# Side-chain preferences of a minibinder against a putative zinc ribbon protein

## The starting design

The target is a putative zinc ribbon domain-containing protein from Bacteroidota, possibly a single domain of it. The binder has 92 residues.

Target: MENKIICQSCGMPLDTEAVKGTEKNGLKSNEYCKYCYEDGTFKNPKMNLEDMENNVKNQMKKLELHEYAIQKAVNILPALKRWKSN

Starting binder: GEEEEEEELSEVEKEIFKAIDKLAEMNISSIYLYIVLSKLKSEEDKKEFLKILRKAEATIKDEDDLADFLEKLEKLAPKGKKQVEIFMKGFQ

Backbone model:
Amino acid sequence: MENKIICQSCGMPLDTEAVKGTEKNGLKSNEYCKYCYEDGTFKNPKMNLEDMENNVKNQMKKLELHEYAIQKAVNILPALKRWKSN
Amino acid sequence: GEEEEEEELSEVEKEIFKAIDKLAEMNISSIYLYIVLSKLKSEEDKKEFLKILRKAEATIKDEDDLADFLEKLEKLAPKGKKQVEIFMKGFQ
């Protein structure tokens, strides 16, 4: 069992069944959180990696995080399954 | 400008970023950790965060350990998980 599961779209910890998204057949996703993925589809399917990166950057700037932290959080995204080559 | 007007990192903050990087290697890195940091206003809270992060590197092996870690973080920065939910809903 993997002990460190994060949403492959946004990086949200998937530590409980309640935070997991759902597949089309209603089963819980082990790869995506419910904020990104529901009923077998992404809630914002037109969003690409650059859109997500900019959204994360803007939200973290509003929280007044250091530029270093913002870059580290944004840099997580390209390695996630949703964004990795497509 | 290289005056200290910028949001310069304290020694504790430098160590926090190092600790988060180590957790990232364990796939525990998340936007949540940076959001928790953003809610910490005192040096004391930041030192407690660092202690929690360093301990997590040594102790998280399963879902129960992760839940305990998140509970400690929620005590330190109340509503941190709620802020993440709001943050992520804003992407949708």

All structures and binding effects here are inferred by computation; none is observed experimentally.

Binder L9, F17 and D21 face the target's H66–K72 stretch, where D21 forms a salt bridge with K72. Helix 3 lays I31, Y34, I35 and S38 along the target surface from V56 to A73, and helix 5 meets target D15. Helix 6 places V84, F87, M88 and F91 across target C10, M12, Y35 and the helix carrying N55–M60. Each step makes one or more substitutions in the current lead, initially this design.

## Helix 2 and the adjoining loop

In step 1, evaluation of I28->V against the target places it level with the current lead in predicted binding. Loop residue I28 has no persistent partner, and the smaller valine only grazes target K4. The substitution is not kept.

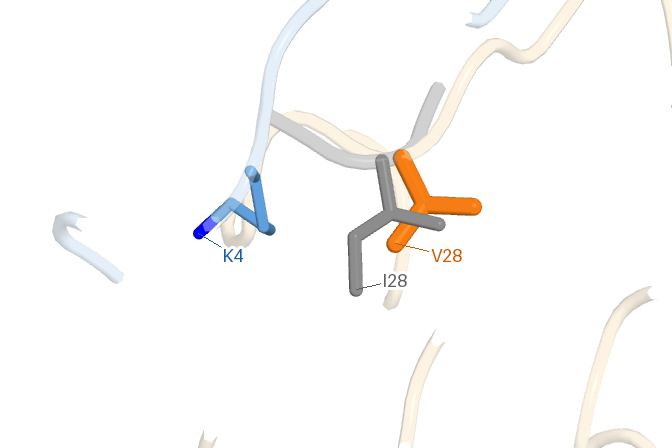
I28->V beside target K4, with the old side chain in gray, the new one in orange and target residues in blue. In every panel, a dashed line is a polar contact in that particular model; the text goes by what most predictions agree on, which may be fewer bonds.

In step 2, variant E5->L + F17->Y + A24->V + V84->L gives a predicted affinity gain and becomes the current lead. In helix 1, L5 lies against target E67 and Y68, where glutamate had no lasting contact, and binder E2 and E6 also join Y68. Y17 keeps target Y68 and A69 and adds K72, V24 brushes target I76, and L84 meets target P13 instead of M12. Wider coverage of the Y68 ring is a plausible cause, although this step cannot separate the substitutions.

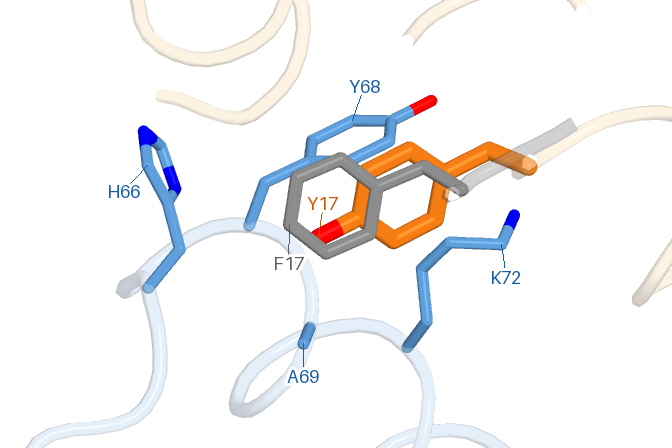
F17->Y with target H66, Y68, A69 and K72.

Given Y17->L + N27->V + Q83->S in step 3, the variant is expected to fall far short of the current lead and is dropped. Beforehand, Y17 covers target Y68, A69 and K72, N27 touches target K4, and Q83 grazes target L63. The variant cannot be placed reliably on the target, so its contacts offer no explanation.

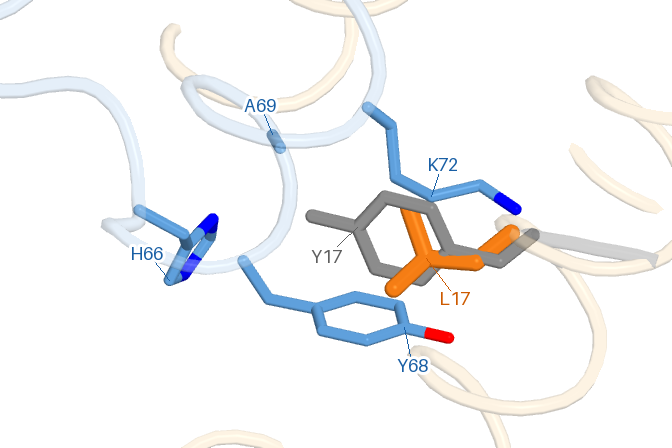
Y17->L with target H66, Y68, A69 and K72.

## The terminal helices and helix 5

With G1->H + E6->F + I86->V + K89->F in step 4, the binder is predicted to bind worse, and the lead stands. H1 only skims target Q71, and F6 meets target Y68 as glutamate already did. In helix 6, V86 and F89 give up faint contacts with target L63 and Y35, respectively. Binder E8 also leaves target H66, and Y17 leaves target K72. The added rings appear to find little new surface.

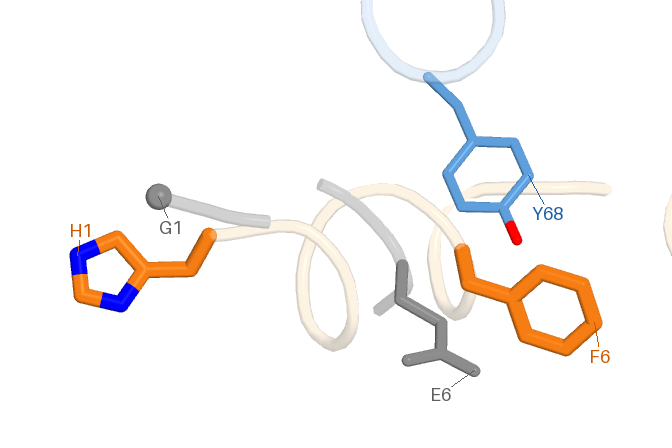
E6->F and G1->H with target Y68.

With L5->E introduced in step 5, computed affinity falls, so leucine stays. This reversion isolates part of step 2. Glutamate loses target E67 and Y68, binder E2 and E6 detach from Y68, and binder E8 loses its hydrogen bond to target H66. Leucine probably anchors helix 1, whereas a carboxylate offers less nonpolar surface and may be repelled by target E67.

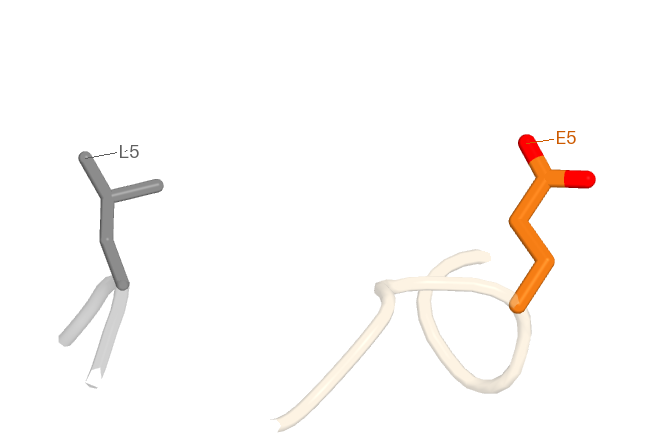
L5->E, with the old binder overlaid on the new pose and no target residue close enough to draw.

If I86->M is made in step 6, predicted binding stays about the same, and the lead is unchanged. Isoleucine lightly touches target Q59 and L63, and methionine only Q59, which suggests a peripheral position.

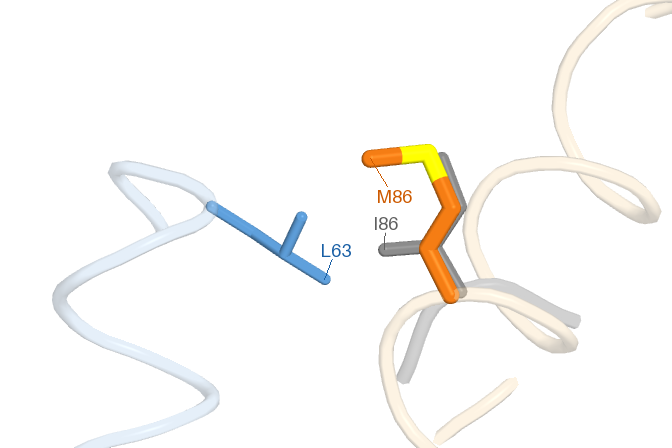
I86->M beside target L63.

In step 7, evaluation of L70->I puts its predicted binding on a par with the current lead, and it is not adopted. In helix 5, leucine grazes target D15, while isoleucine rests against both P13 and D15. Changes elsewhere may offset this: binder Y34 gains target K72, but Y17 loses it and binder I35 leaves target L65.

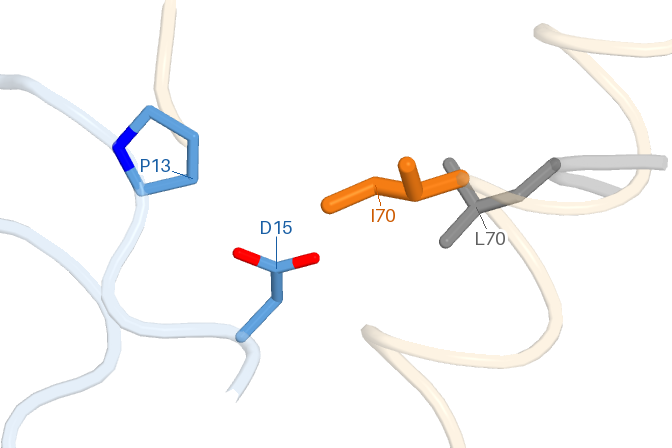
L70->I with target P13 and D15.

In step 8, variant L33->M + M88->K + F91->L yields a predicted affinity gain and takes over as the current lead. Position 33 stays off the interface. K88 keeps methionine's contacts with target M12, V19 and Y35 and adds a salt bridge to target D15; lysine can pack with its hydrocarbon stem while its tip pairs with an acid. L91 retains target C10, N55 and V56 and trades M52 for M12 and Q59. Binder G90 gains a backbone hydrogen bond to target Q59. Individual contributions are unresolved here.

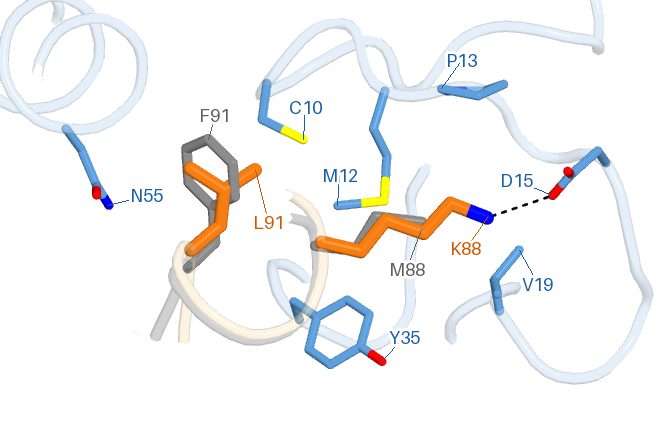
F91->L and M88->K with target C10, M12, P13, D15, V19, Y35 and N55.

## The N-terminal arm

Given L5->E + E6->R + I28->P + K61->N in step 9, the variant is expected to bind far more weakly than the current lead and is discarded. Binder positions 2, 5 and 6 all lose target Y68. P28 meets target K4 and I6 instead of I5, and neighboring S29 loses its hydrogen bond to the backbone of target G11. Position 61 is uninvolved before and after. Release of helix 1 and a proline-constrained loop may both contribute.

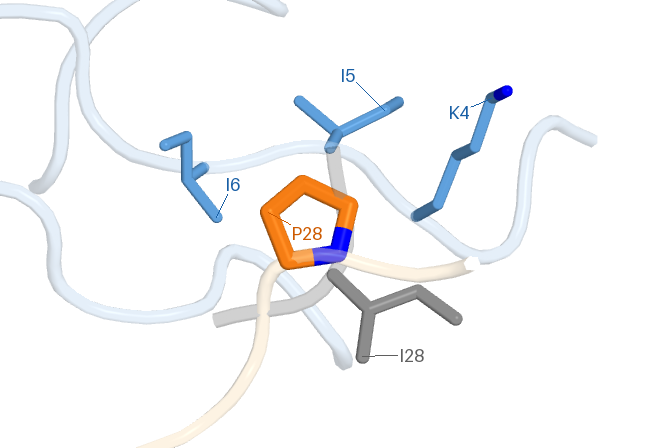
I28->P with target K4, I5 and I6.

With L5->E alone in step 10, the binder again ends up with weaker predicted binding, and leucine is retained. As in step 5, position 5 leaves target E67 and Y68, and binder E2 and E6 leave Y68. The drop is smaller than in step 9, implying that the other substitutions there add to the cost.

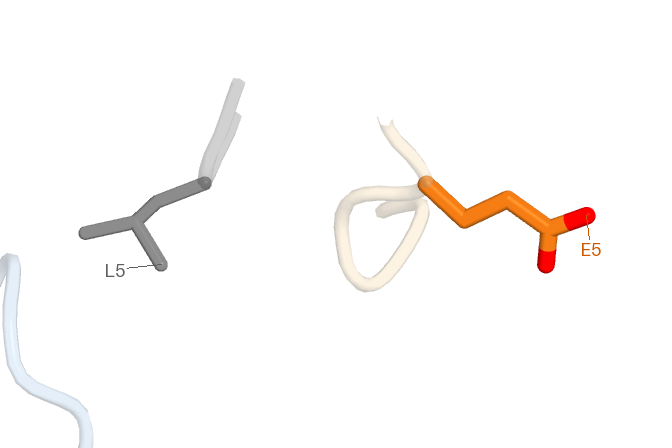
L5->E, with the old binder superimposed on the new pose and no target residue near enough to show.

With L9->E introduced in step 11, modelled affinity declines, and the lead stands. Leucine, in the loop after helix 1, contacts target H66 and Y68; glutamate holds neither. Binder E2 and L5 also come away from the target, despite a new hydrogen bond from binder D21 to target Y68. L9 and L5 appear to work together as a nonpolar anchor.

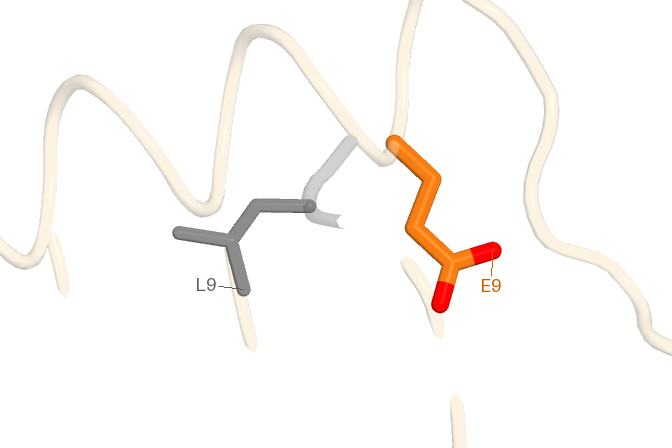
L9->E, with the old binder overlaid on the new pose and no target residue within drawing range.

## The loop after helix 2, and helix 5

If N27->G is made in step 12, predicted binding goes up, and the variant becomes the current lead. Asparagine rests against target N3, whereas glycine only brushes N3 and K4. The contacts do not explain the gain, although glycine may permit a more favorable loop conformation.

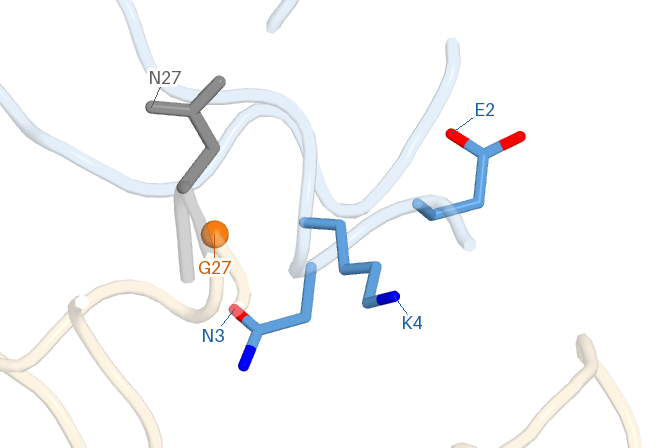
N27->G with target E2, N3 and K4.

In step 13, evaluation of L70->Y places its predicted binding above the current lead, which it replaces. Leucine here only skims target N3, while tyrosine lies against target D15. Binder S29, Y34 and L66 gain target I6, K72 and I5, respectively, though binder I31 loses target M60. Isoleucine also reached D15 in step 7, without benefit, so the larger ring or the accompanying adjustments may matter more than that contact alone.

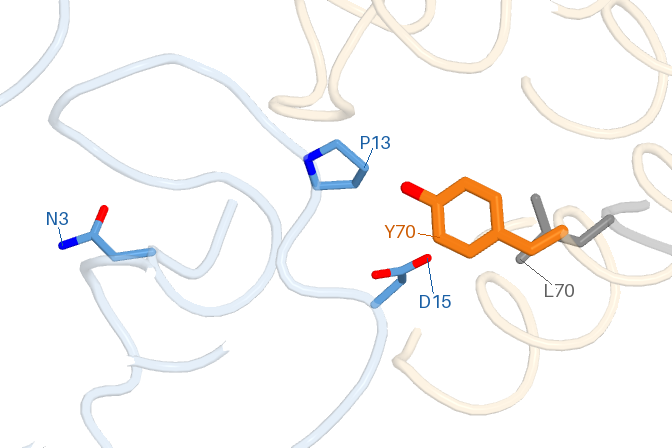
L70->Y with target N3, P13 and D15.

In step 14, variant E8->Q + Y17->V + S29->N shows a large predicted affinity loss and is set aside. Q8 loses the hydrogen bond to target H66, and the short V17 keeps target Y68 but not A69 or K72. N29 keeps target P13 but loses I6 and the hydrogen bond to the G11 backbone. Binder Y34 also leaves target K72 and A73. Every substitution removes an interaction, so none can be singled out.

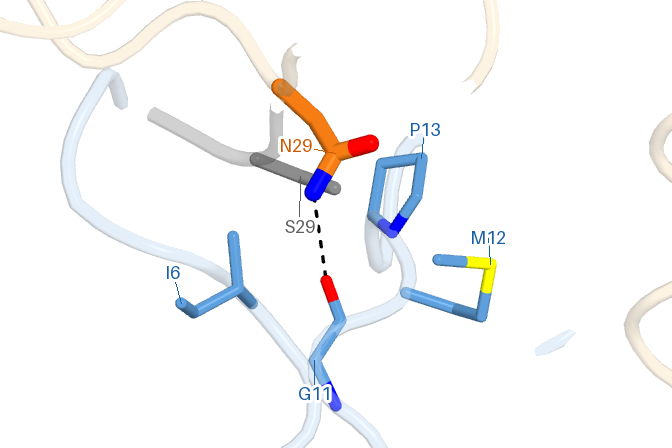
S29->N with target I6, G11, M12 and P13.

## Target Y68 and the face opposite helix 6

Given E2->R + L9->T + L66->E in step 15, the variant is expected to fall short of the current lead and is not kept. The binder shifts on the target. R2 loses target Q71 and only grazes Y68, T9 loses Y68 and only grazes target H66, and E66 moves from target I5 to K4. The result agrees with a preference for leucine at position 9, without isolating it.

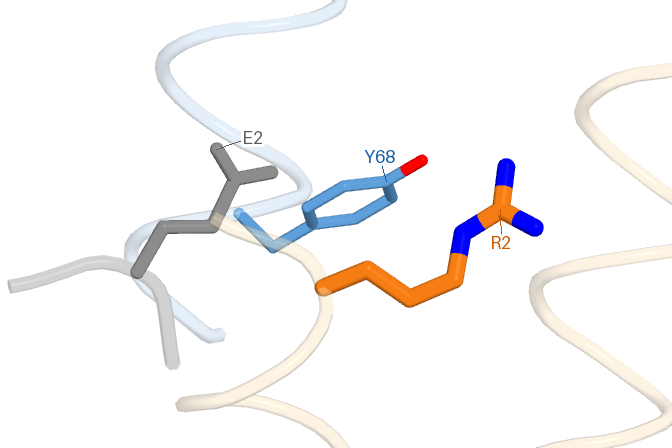
E2->R near target Y68, with the old binder overlaid on the new pose.

With G27->A + K88->L + G90->H + L91->K in step 16, the binder is predicted to bind much worse, and the lead stands. A27 sits more closely against target I5 than glycine does. L88 touches target C10 and M12 but loses V19, Y35 and the D15 salt bridge, which binder K81 takes up. H90 loses the backbone hydrogen bond to target Q59. K91 keeps target C10 and adds M52 but leaves N55, V56 and Q59, suggesting that a charge suits this largely nonpolar site poorly.

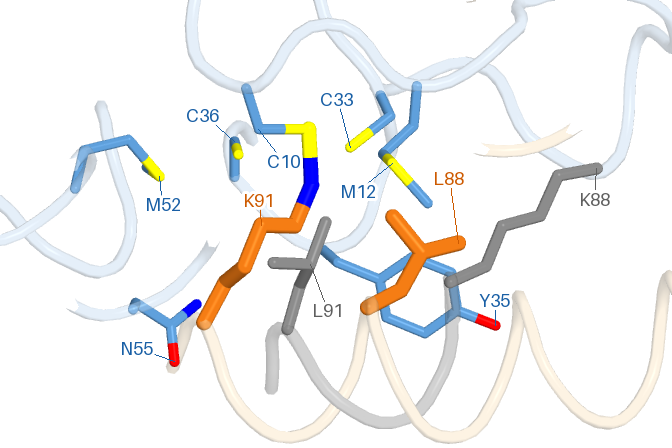
L91->K and K88->L with target C10, M12, C33, Y35, C36, M52 and N55.

With K88->M introduced in step 17, computed affinity drops, so lysine stays. Methionine keeps target M12 and Y35 and adds C33, but loses V19 and cannot form the D15 salt bridge. This reversion supports a role for lysine in the predicted gain of step 8, probably through its charge.

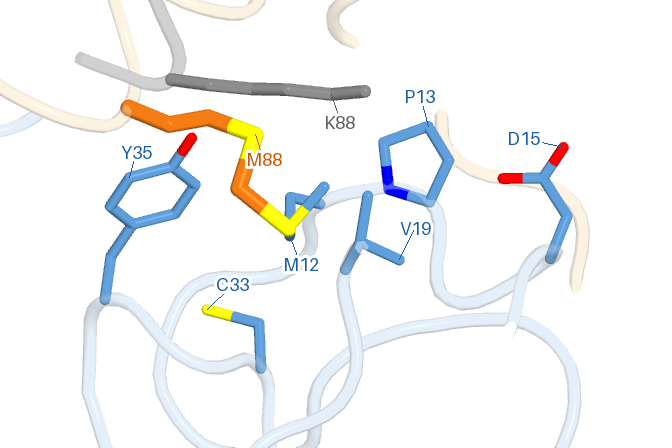
K88->M with target M12, P13, D15, V19, C33 and Y35.

If E6->M is made in step 18, predicted binding goes down, and glutamate is kept. Both side chains lie against target Y68. Elsewhere, binder Y17 loses target K72 and S29 loses target I6, while binder E2 gains a hydrogen bond to Y68. The contacts give no clear cause.

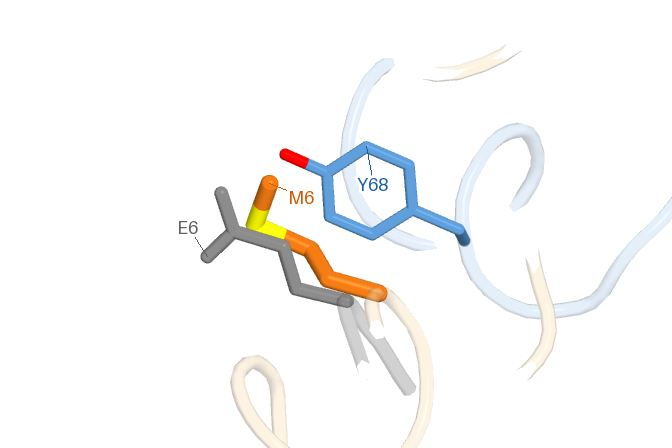
E6->M beside target Y68.

## The resulting complex

The best design is the lead from step 13, carrying E5->L + F17->Y + A24->V + N27->G + L33->M + L70->Y + V84->L + M88->K + F91->L. Its predicted binding is far better than that of the starting design, and its interface is modelled with confidence.

Final binder: GEEELEEELSEVEKEIYKAIDKLVEMGISSIYMYIVLSKLKSEEDKKEFLKILRKAEATIKDEDDLADFYEKLEKLAPKGKKQLEIFKKGLQ

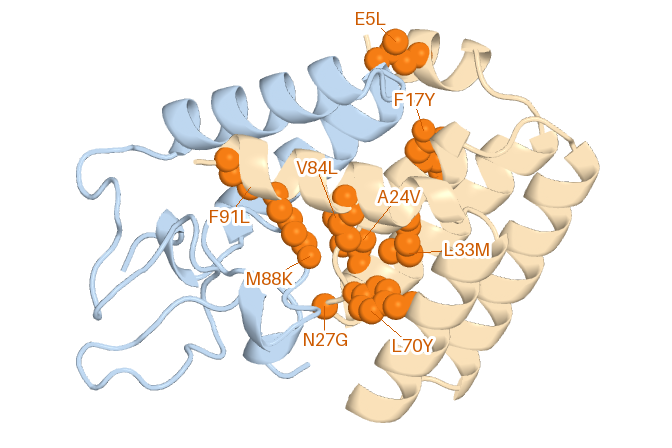
The final complex, with the target in pale blue, the binder in pale orange and side chains that differ from the start as orange spheres.

## What the target wants from a binder

Around target H66–Y68, the predictions favor leucine at binder positions 5 and 9 and disfavor glutamate at either. Extra hydrophobicity is not favored everywhere, since glutamate outperforms methionine at position 6. Y17, Y34 and the D21 salt bridge cover the adjoining target surface through K72. Variants with smaller residues at 17 fare badly, though only in combination with other substitutions.

Near target D15, the predictions favor tyrosine at binder position 70 and lysine at 88, which supplies both packing and a complementary charge. Binder F87 and L91 provide nonpolar cover around target V56 and Q59, and G90 adds a backbone hydrogen bond. In the loop after helix 2, glycine is favored over asparagine at 27, and S29 hydrogen-bonds to the backbone of target G11.

Combined substitutions also argue, less directly, against proline at binder position 28, asparagine at 29, histidine at 90 and lysine at 91. Conservative exchanges at 28 and 86 make little predicted difference.